The target is pyrroloquinoline quinone biosynthesis protein D from Hyphomicrobiales.

Target sequence: METSAKPRLPRGVKLRHDDVRQRWTLLAPERIFEVDGTAAAVLQLCDGERDLGRIVAELAARYNAPPAMIEKDVVAMLGDLEAKRVLDL

Starting minibinder: NKSEAELRKLLDKFIKFIDKELGKEGKRLRASLIYFYYLYIDGDEEAEEAIETFLKVAKEYGKKLYKEAVKFVKELEQ

The two are predicted to dock like this:
């Protein structure tokens, strides 16, 4: 949990929304993951410029939720995606 | 100039072909196909690289699958 990290999608990994099906898909060259709307909201902020603190603050404001709760969920999710090699920290 | 609906029909036909030929052993090929397809319809500049990856994966399954994959790409791009 490094607050200085600036998460980003690796080259070739894309987040895509299917407006017809209202579904989010995380696309990699040989792997496809369906993600929910909460995961998509976090990943949309993973631009390589926002650090963890800023991502948490923006999500807490959007969802009117405690930043500590948001941070816990975001850290867990980003760690899982990094382990799957579809996110760079 | 194919409509998005026509392109989707071509995709679905090839997915069915992969499923029939490879079943669950074709997971990587299906994923690479879906990846290149979405980059292609979105006009993503990495679409050509995605096509190359798809064809490379198809080649691992032998000449029959590779030829059908090449045919699909040509048909999609027409």
């Amino acid at each position: 949990m490094e607050t200085s990290a600036k998460p980003r999608l690796p080259r070739g990994v894309k987040l895509r929304h299917d407006d017809v099906r209202q579904r989010w898909t995380l696309l990699a060259p040989e792997r496809i993951f369906e993600v929910d709307g909460t995961a998509a909201a976090v990943l949309q902020l993973c631009d390589g410029e926002r650090d963890l603190g800023r991502i948490v603050a923006e999500l807490a404001a959007r969802y009117n939720a405690p930043p500590a709760m948001i941070e816990k969920d975001v850290v867990a999710m980003l760690g899982d995606l990094e382990a799957k090699r579809v996110l760079d920290l | 100039n194919k409509s998005e609906a026509e392109l989707r029909k071509l995709l679905d036909k090839f997915i069915k072909f992969i499923d029939k030929e490879l079943g669950k052993e074709g997971k990587r090929l299906r994923a690479s196909l879906i990846y290149f397809y979405y980059l292609y319809i979105d006009g993503d500049e990495e679409a050509e690289e995605a096509i190359e990856t798809f064809l490379k994966v198809a080649k691992e399954y032998g000449k029959k699958l590779y030829k059908e994959a090449v045919k699909f790409v040509k048909e999609l791009e027409q």

All structures and changes in binding described here were computed, not measured.

The first variant combined S32→L and Y35→F in the binder's second helix. S32 had only grazed target P29 and E30, while Y35 lay against target G12, L27, A28 and P29 and hydrogen-bonded to the G12 backbone. The pair was predicted to bind far worse than the starting design, the initial baseline. No reliable complex emerged. Phenylalanine lacks the hydroxyl for that bond, and leucine may have crowded the target loop.

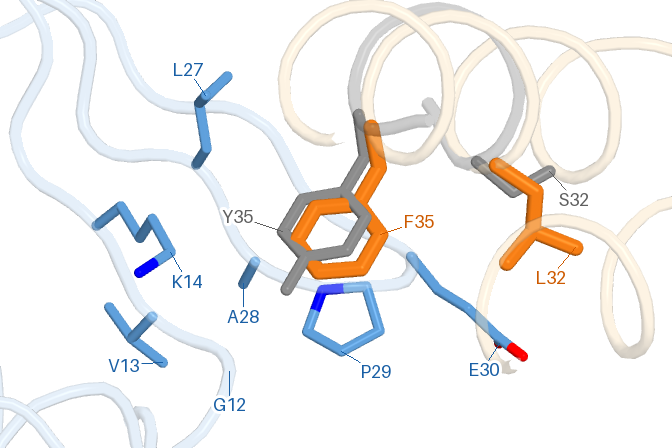
Y35→F and S32→L near target G12, L27, P29 and E30, with old side chains gray, new ones orange and target residues blue. Dashes in these pictures mark polar contacts in a single prediction; a bond that most other predictions lack is treated as absent in the text.

R28→N and V57→Y changed the binder on either side of target E30, which formed a salt bridge with R28 and rested against V57. This variant was expected to be a much weaker binder. Y57 hydrogen-bonded to E30, but N28 hardly reached it, so the new bond may have been poor compensation for the lost charge pair.

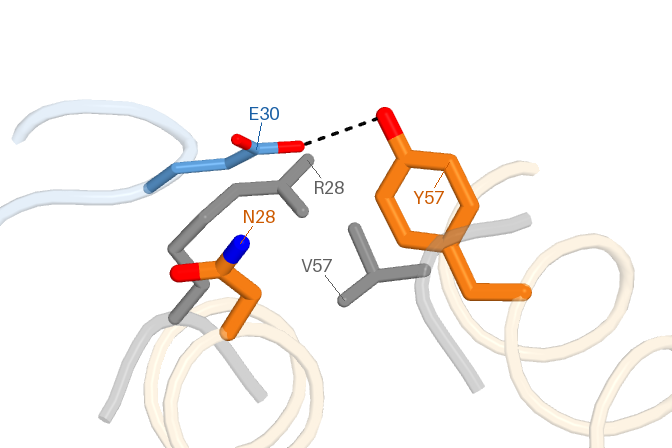
V57→Y and R28→N around target E30.

Next came R28→F, D42→E and T53→D. Binder R28 and D42 had made salt bridges with target E30 and R16, respectively, and T53 had touched E30. Together the substitutions were predicted to diminish binding sharply, and the pose was uncertain. Removing a positive charge near E30 while adding a negative one plausibly created repulsion.

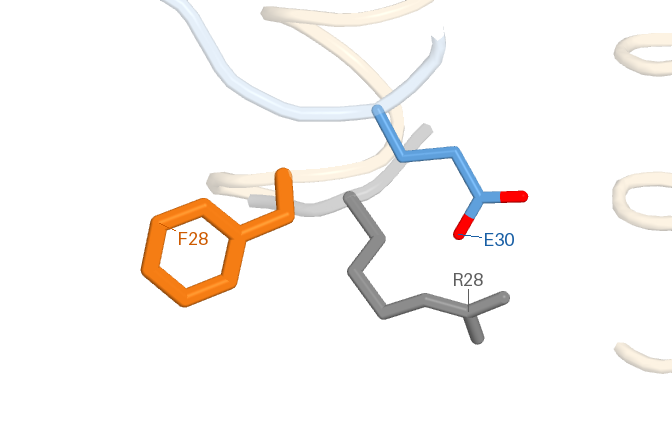
R28→F near target E30, with the variant laid onto the earlier pose.

Y35→N replaced the binder's ring at the target's G12 and P29 loops, and D42→R reversed the charge facing target R16. The variant was predicted to bind far worse, with no dependable placement. Asparagine covers much less surface than tyrosine, and two neighboring arginines would tend to repel, so either substitution could have been responsible.

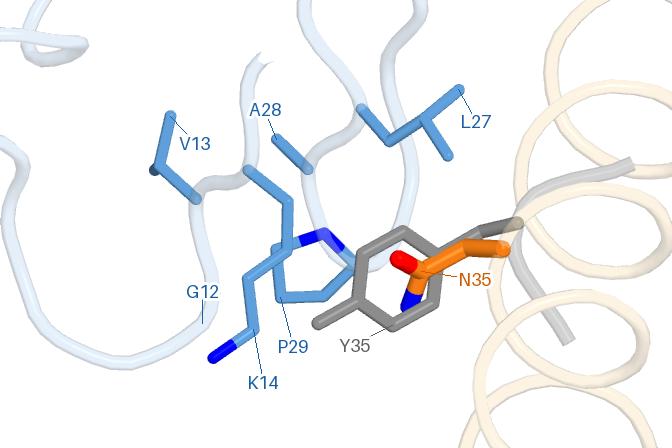
Y35→N beside target G12, L27, A28 and P29.

Binder I34 had brushed target I32, and E46, in the third helix, had formed salt bridges with target R11 and K14. With I34→A and E46→K, a much weaker binder was expected. The model could not settle on a complex. A lysine facing that basic patch was the likelier problem, though the smaller alanine may have contributed.

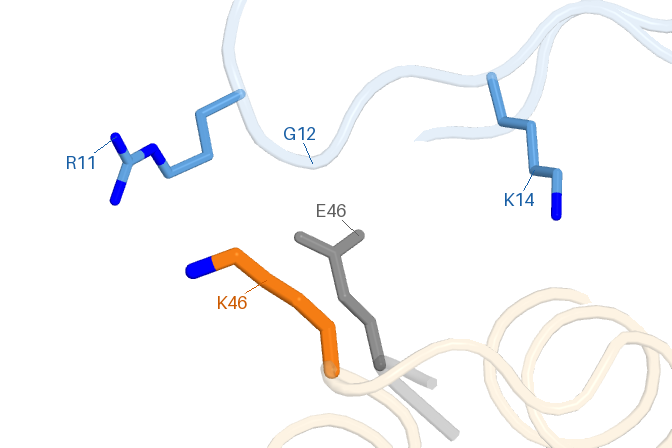
E46→K near target R11, G12 and K14.

R28→K, Y35→L and Y38→E all fell in the second helix, altering the partner of target E30, the ring beside target G12 and a ring lying on target R16 and L27. They were predicted to diminish binding greatly. Yet K28 kept the E30 salt bridge, E38 added one with R16, binder I34 reached L27, and binder E46 hydrogen-bonded to the G12 backbone. L35 lost both that backbone bond and L27, suggesting that the new contacts could not replace the aromatic rings.

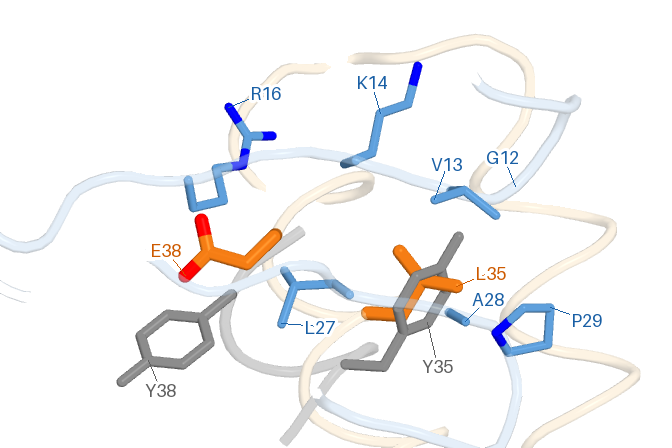
Y35→L and Y38→E near target G12, R16, L27 and P29.

Another variant carried R28→N, S32→Y and V57→H. All three original residues bordered target E30, R28 through its salt bridge and the others through simple contact. It was predicted to bind much worse and yielded no trustworthy pose. Besides the missing arginine, a bulky tyrosine may not have fitted where serine sat next to target P29.

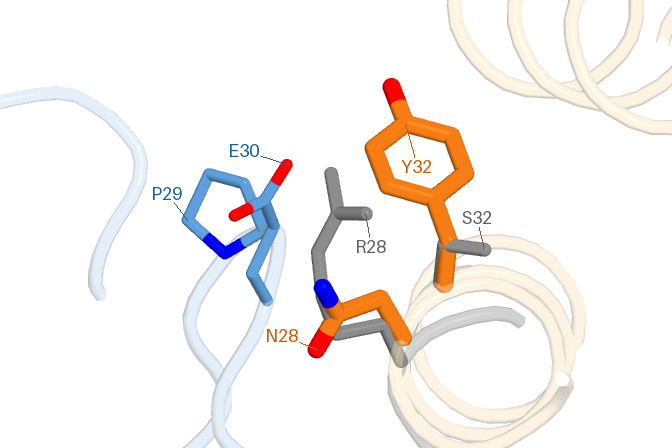
S32→Y and R28→N beside target P29 and E30.

Y35→E put an acid in place of the ring beside target G12, while E46→R and E49→K reversed the binder charges that paired with target R11 and, for E46, K14. A far weaker binder was expected. Its position was unresolved, but the substitutions would likely have removed nonpolar packing and turned attraction into repulsion.

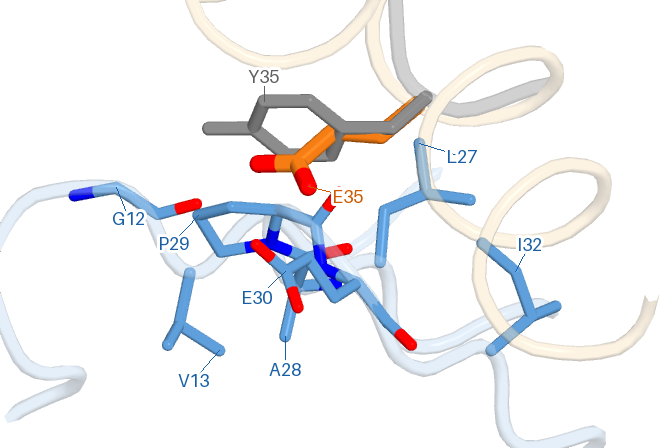
Y35→E near target G12, L27 and P29, with the variant laid onto the earlier pose.

Y35→V and V57→K changed the same tyrosine and the valine touching target E30. This combination was predicted to bind far worse, again without a credible complex. Lysine could in principle pair with E30, but valine is probably too short to fill the tyrosine's place and has no side-chain donor for the G12 backbone.

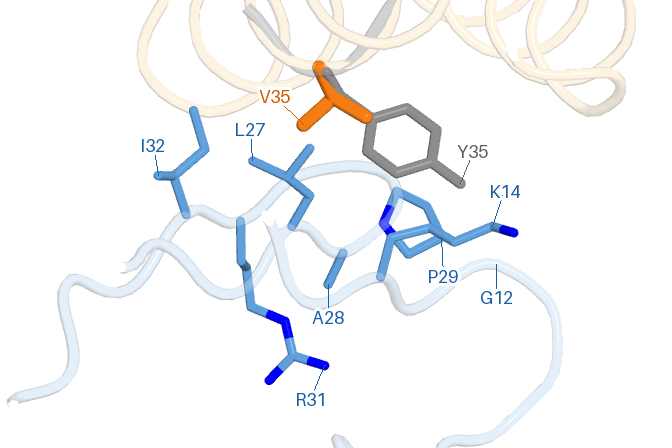
Y35→V near target G12, L27, A28 and P29.

R8→Y, in the first helix, came with K27→E and Y37→F. Binder R8 had sat near the similarly charged target R21, and the other two had no persistent contact with the target. The set was predicted to boost binding and became the baseline. Y8 lay against target D18, V20 and R21 and hydrogen-bonded to D18. Elsewhere on the binder, E4 reached V20, D12 paired with R21 and Y38 hydrogen-bonded to D18, although E46 lost target R11. Relieving repulsion probably let the first helix engage, but E27 and F37, still out of contact, may have helped indirectly.

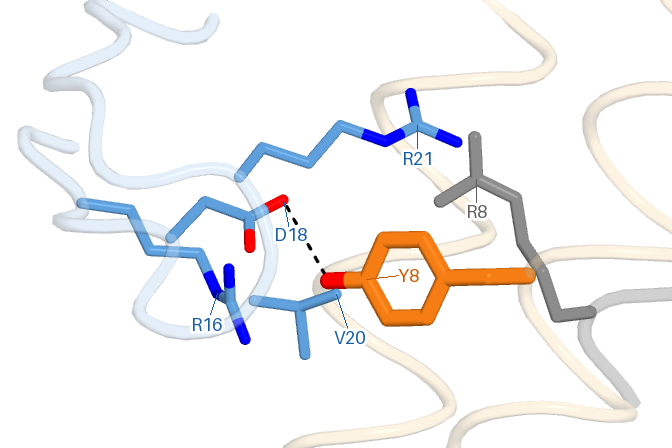
R8→Y near target R16, D18, V20 and R21.

On this baseline, S32→P and Y38→N replaced the serine skimming target P29 and E30 and the tyrosine covering target R16, D18 and L27. The variant was expected to be a much weaker binder. No convincing pose was found. Proline could have distorted the second helix, and asparagine would have left much of the strand surface uncovered.

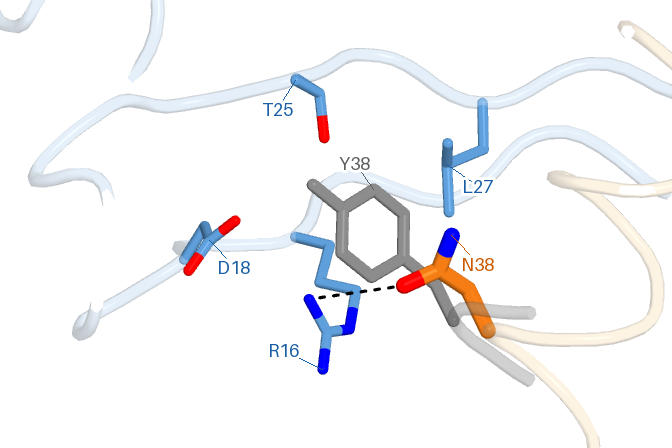
Y38→N near target R16, D18 and L27.

L11→I, Y35→E and V57→A followed. Binder L11 had no regular target partner, V57 now only skimmed target E30, and Y35 still bonded to target G12. Binding was predicted to diminish steeply, and the placement was unreliable. Putting a charge against the largely nonpolar surface of target L27, A28 and P29 seemed the most likely cause.

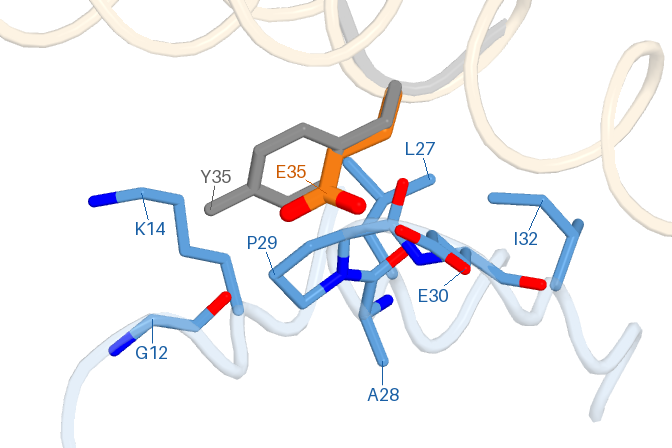
Y35→E near target G12, L27 and P29, with the variant laid onto the earlier pose.

Binder I34 by now rested on target I32, and Y38 lay across target R16, D18 and L27. I34→H with Y38→D was predicted to bind far worse. The complex was too uncertain to read contacts from. Both substitutions made hydrophobic contacts more polar, and the aspartate may also have been repelled by D18.

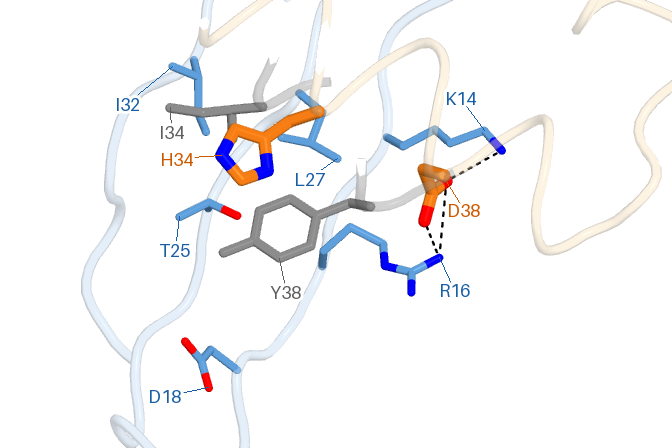
Y38→D and I34→H near target R16, D18, L27 and I32.

R28→D, Y38→I and L39→V altered the binder's contacts with target E30, the R16/D18/L27 patch and K14, respectively. A much weaker binder was expected. D28 now faced E30 with the same charge, I38 retained only R16, and V39 still touched K14. Binder E46 and E49 gained bonds to target G12 and R11, but E4 and Y8 lost V20 and D18. Repulsion and thinner packing probably both counted.

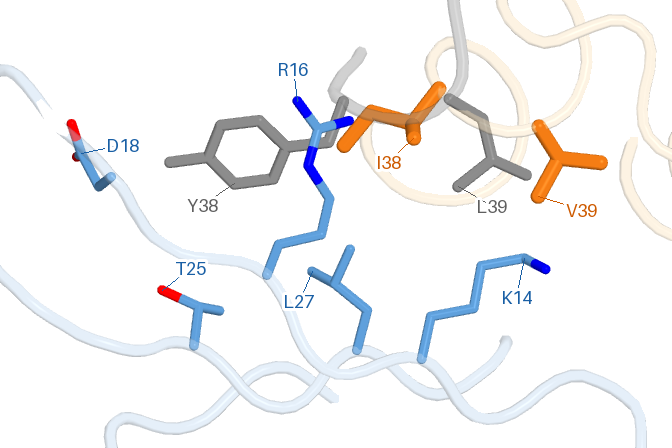
Y38→I and L39→V near target K14, R16, D18 and L27.

E4→L changed a first-helix residue touching target V20, and E46→D shortened the acid paired with target K14. This variant was predicted to bind better and was carried forward as the baseline. L4 kept the V20 contact, D46 lay against K14 and formed salt bridges with both K14 and target R11, and binder E49 regained R11. Leucine is a natural match for valine, and the shorter acid may have fitted the basic patch more closely. Their separate shares were unknown.

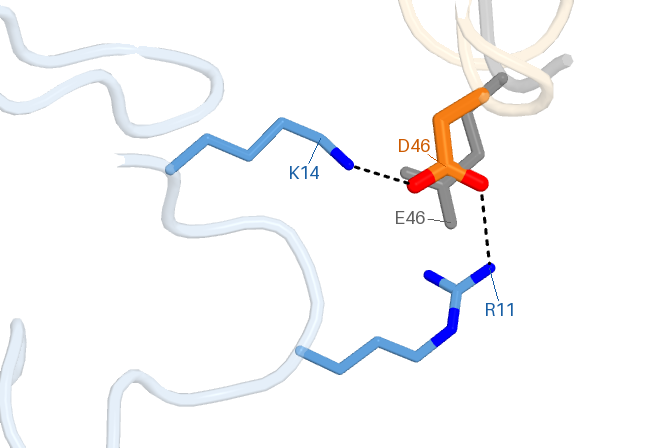
E46→D beside target R11 and K14.

L7→K changed a binder position with no lasting target contact, and Y38→F removed the hydroxyl from the ring that hydrogen-bonded to target D18. The variant was predicted to bind about as well as the baseline, which was retained. K7 stayed out of contact, while F38 lost D18 but still covered target R16 and L27. The ring apparently mattered more than its hydroxyl.

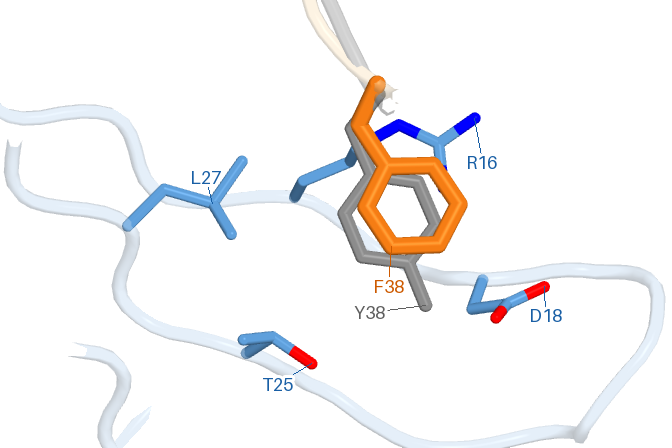
Y38→F near target R16, D18 and L27.

Y38→F, at the same target patch, was then combined with K2→L and I51→K, in the binder's N-terminal loop and third helix, where neither old residue consistently touched the target. A stronger binder was expected, and all three substitutions entered the baseline. F38 contacted target R16, D18 and L27 without the hydrogen bond, and L2 and K51 remained off the interface. The contacts did not explain the gain, and F38 could not be credited on its own.

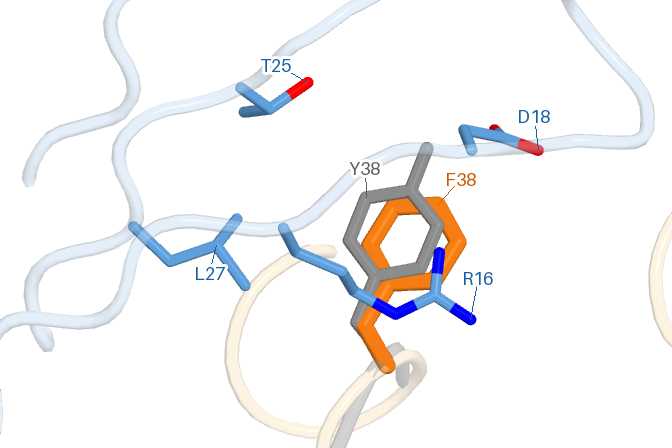
Y38→F against target R16, D18 and L27.

D12→E lengthened the binder's salt-bridge partner for target R21, and L39→M replaced the leucine against target K14. These were predicted to diminish binding. M39 kept its contact, but E12 no longer held R21, and binder L4 and Y8 lost target V20 and D18. The first helix seemed to have loosened, perhaps because its fit depended on the shorter acid.

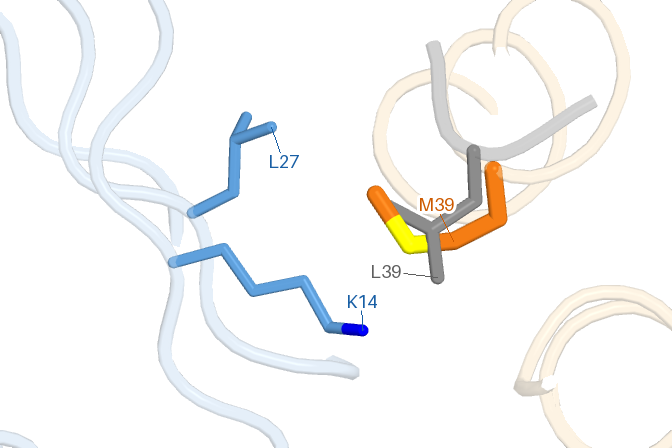
L39→M near target K14 and L27.

L11→Q, A31→W and Y35→F replaced binder residues that grazed target R21, nestled against target E30 and R31, and bonded to target G12, respectively. The variant was predicted to bind far worse. Q11 hydrogen-bonded to R21 and W31 added target I32, but F35 lost G12 altogether and binder V57 lost E30. The missing hydroxyl, the bulk of tryptophan or both may have outweighed the additions.

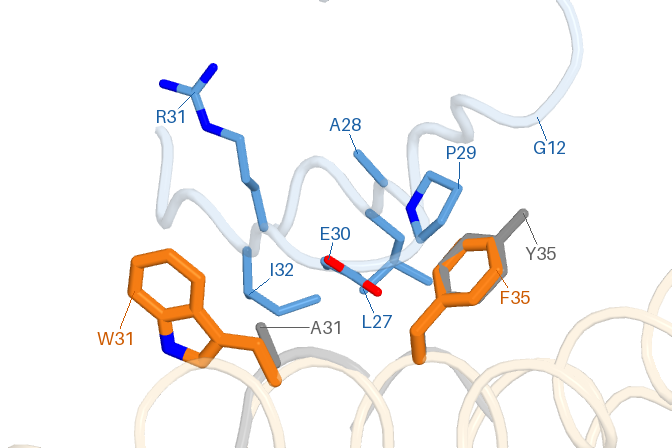
Y35→F and A31→W near target G12, P29, E30, R31 and I32.

The best design overall carried K2→L, E4→L, R8→Y, K27→E, Y37→F, Y38→F, E46→D and I51→K. It had a confidently modelled interface and was predicted to bind far better than the start.

Final minibinder: NLSLAELYKLLDKFIKFIDKELGKEGERLRASLIYFFFLYIDGDEDAEEAKETFLKVAKEYGKKLYKEAVKFVKELEQ

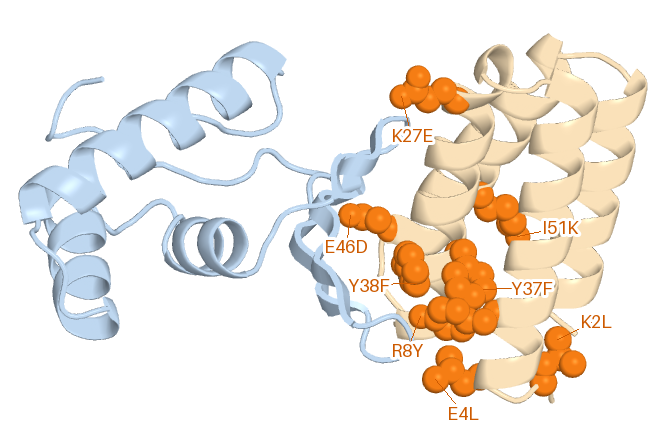
The final complex, with the target pale blue, the binder pale orange and side chains that differ from the start as orange spheres.

For this target, the predictions favored two aromatic rings on the binder's second helix: Y35, hydrogen-bonded to the target G12 backbone, and tyrosine or phenylalanine at 38, over target R16, D18 and L27. Every variant that replaced Y35 or made position 38 nonaromatic was predicted to bind far worse, though each carried other substitutions too. Around these rings, the favored binder kept a small A31, a small S32, and hydrophobic I34 and L39.

The predictions also favored matched charges: binder D42 for target R16, D44 and D46 for K14, D46 and E49 for R11, and R28 for E30, with T53 and V57 alongside. On the first helix, they favored L4 against target V20, Y8 against D18 and R21, and the short acid D12 paired with R21. The things to avoid were basic side chains facing the target's basic residues, acids near target E30, and bulk or proline beside the target's P29 loop.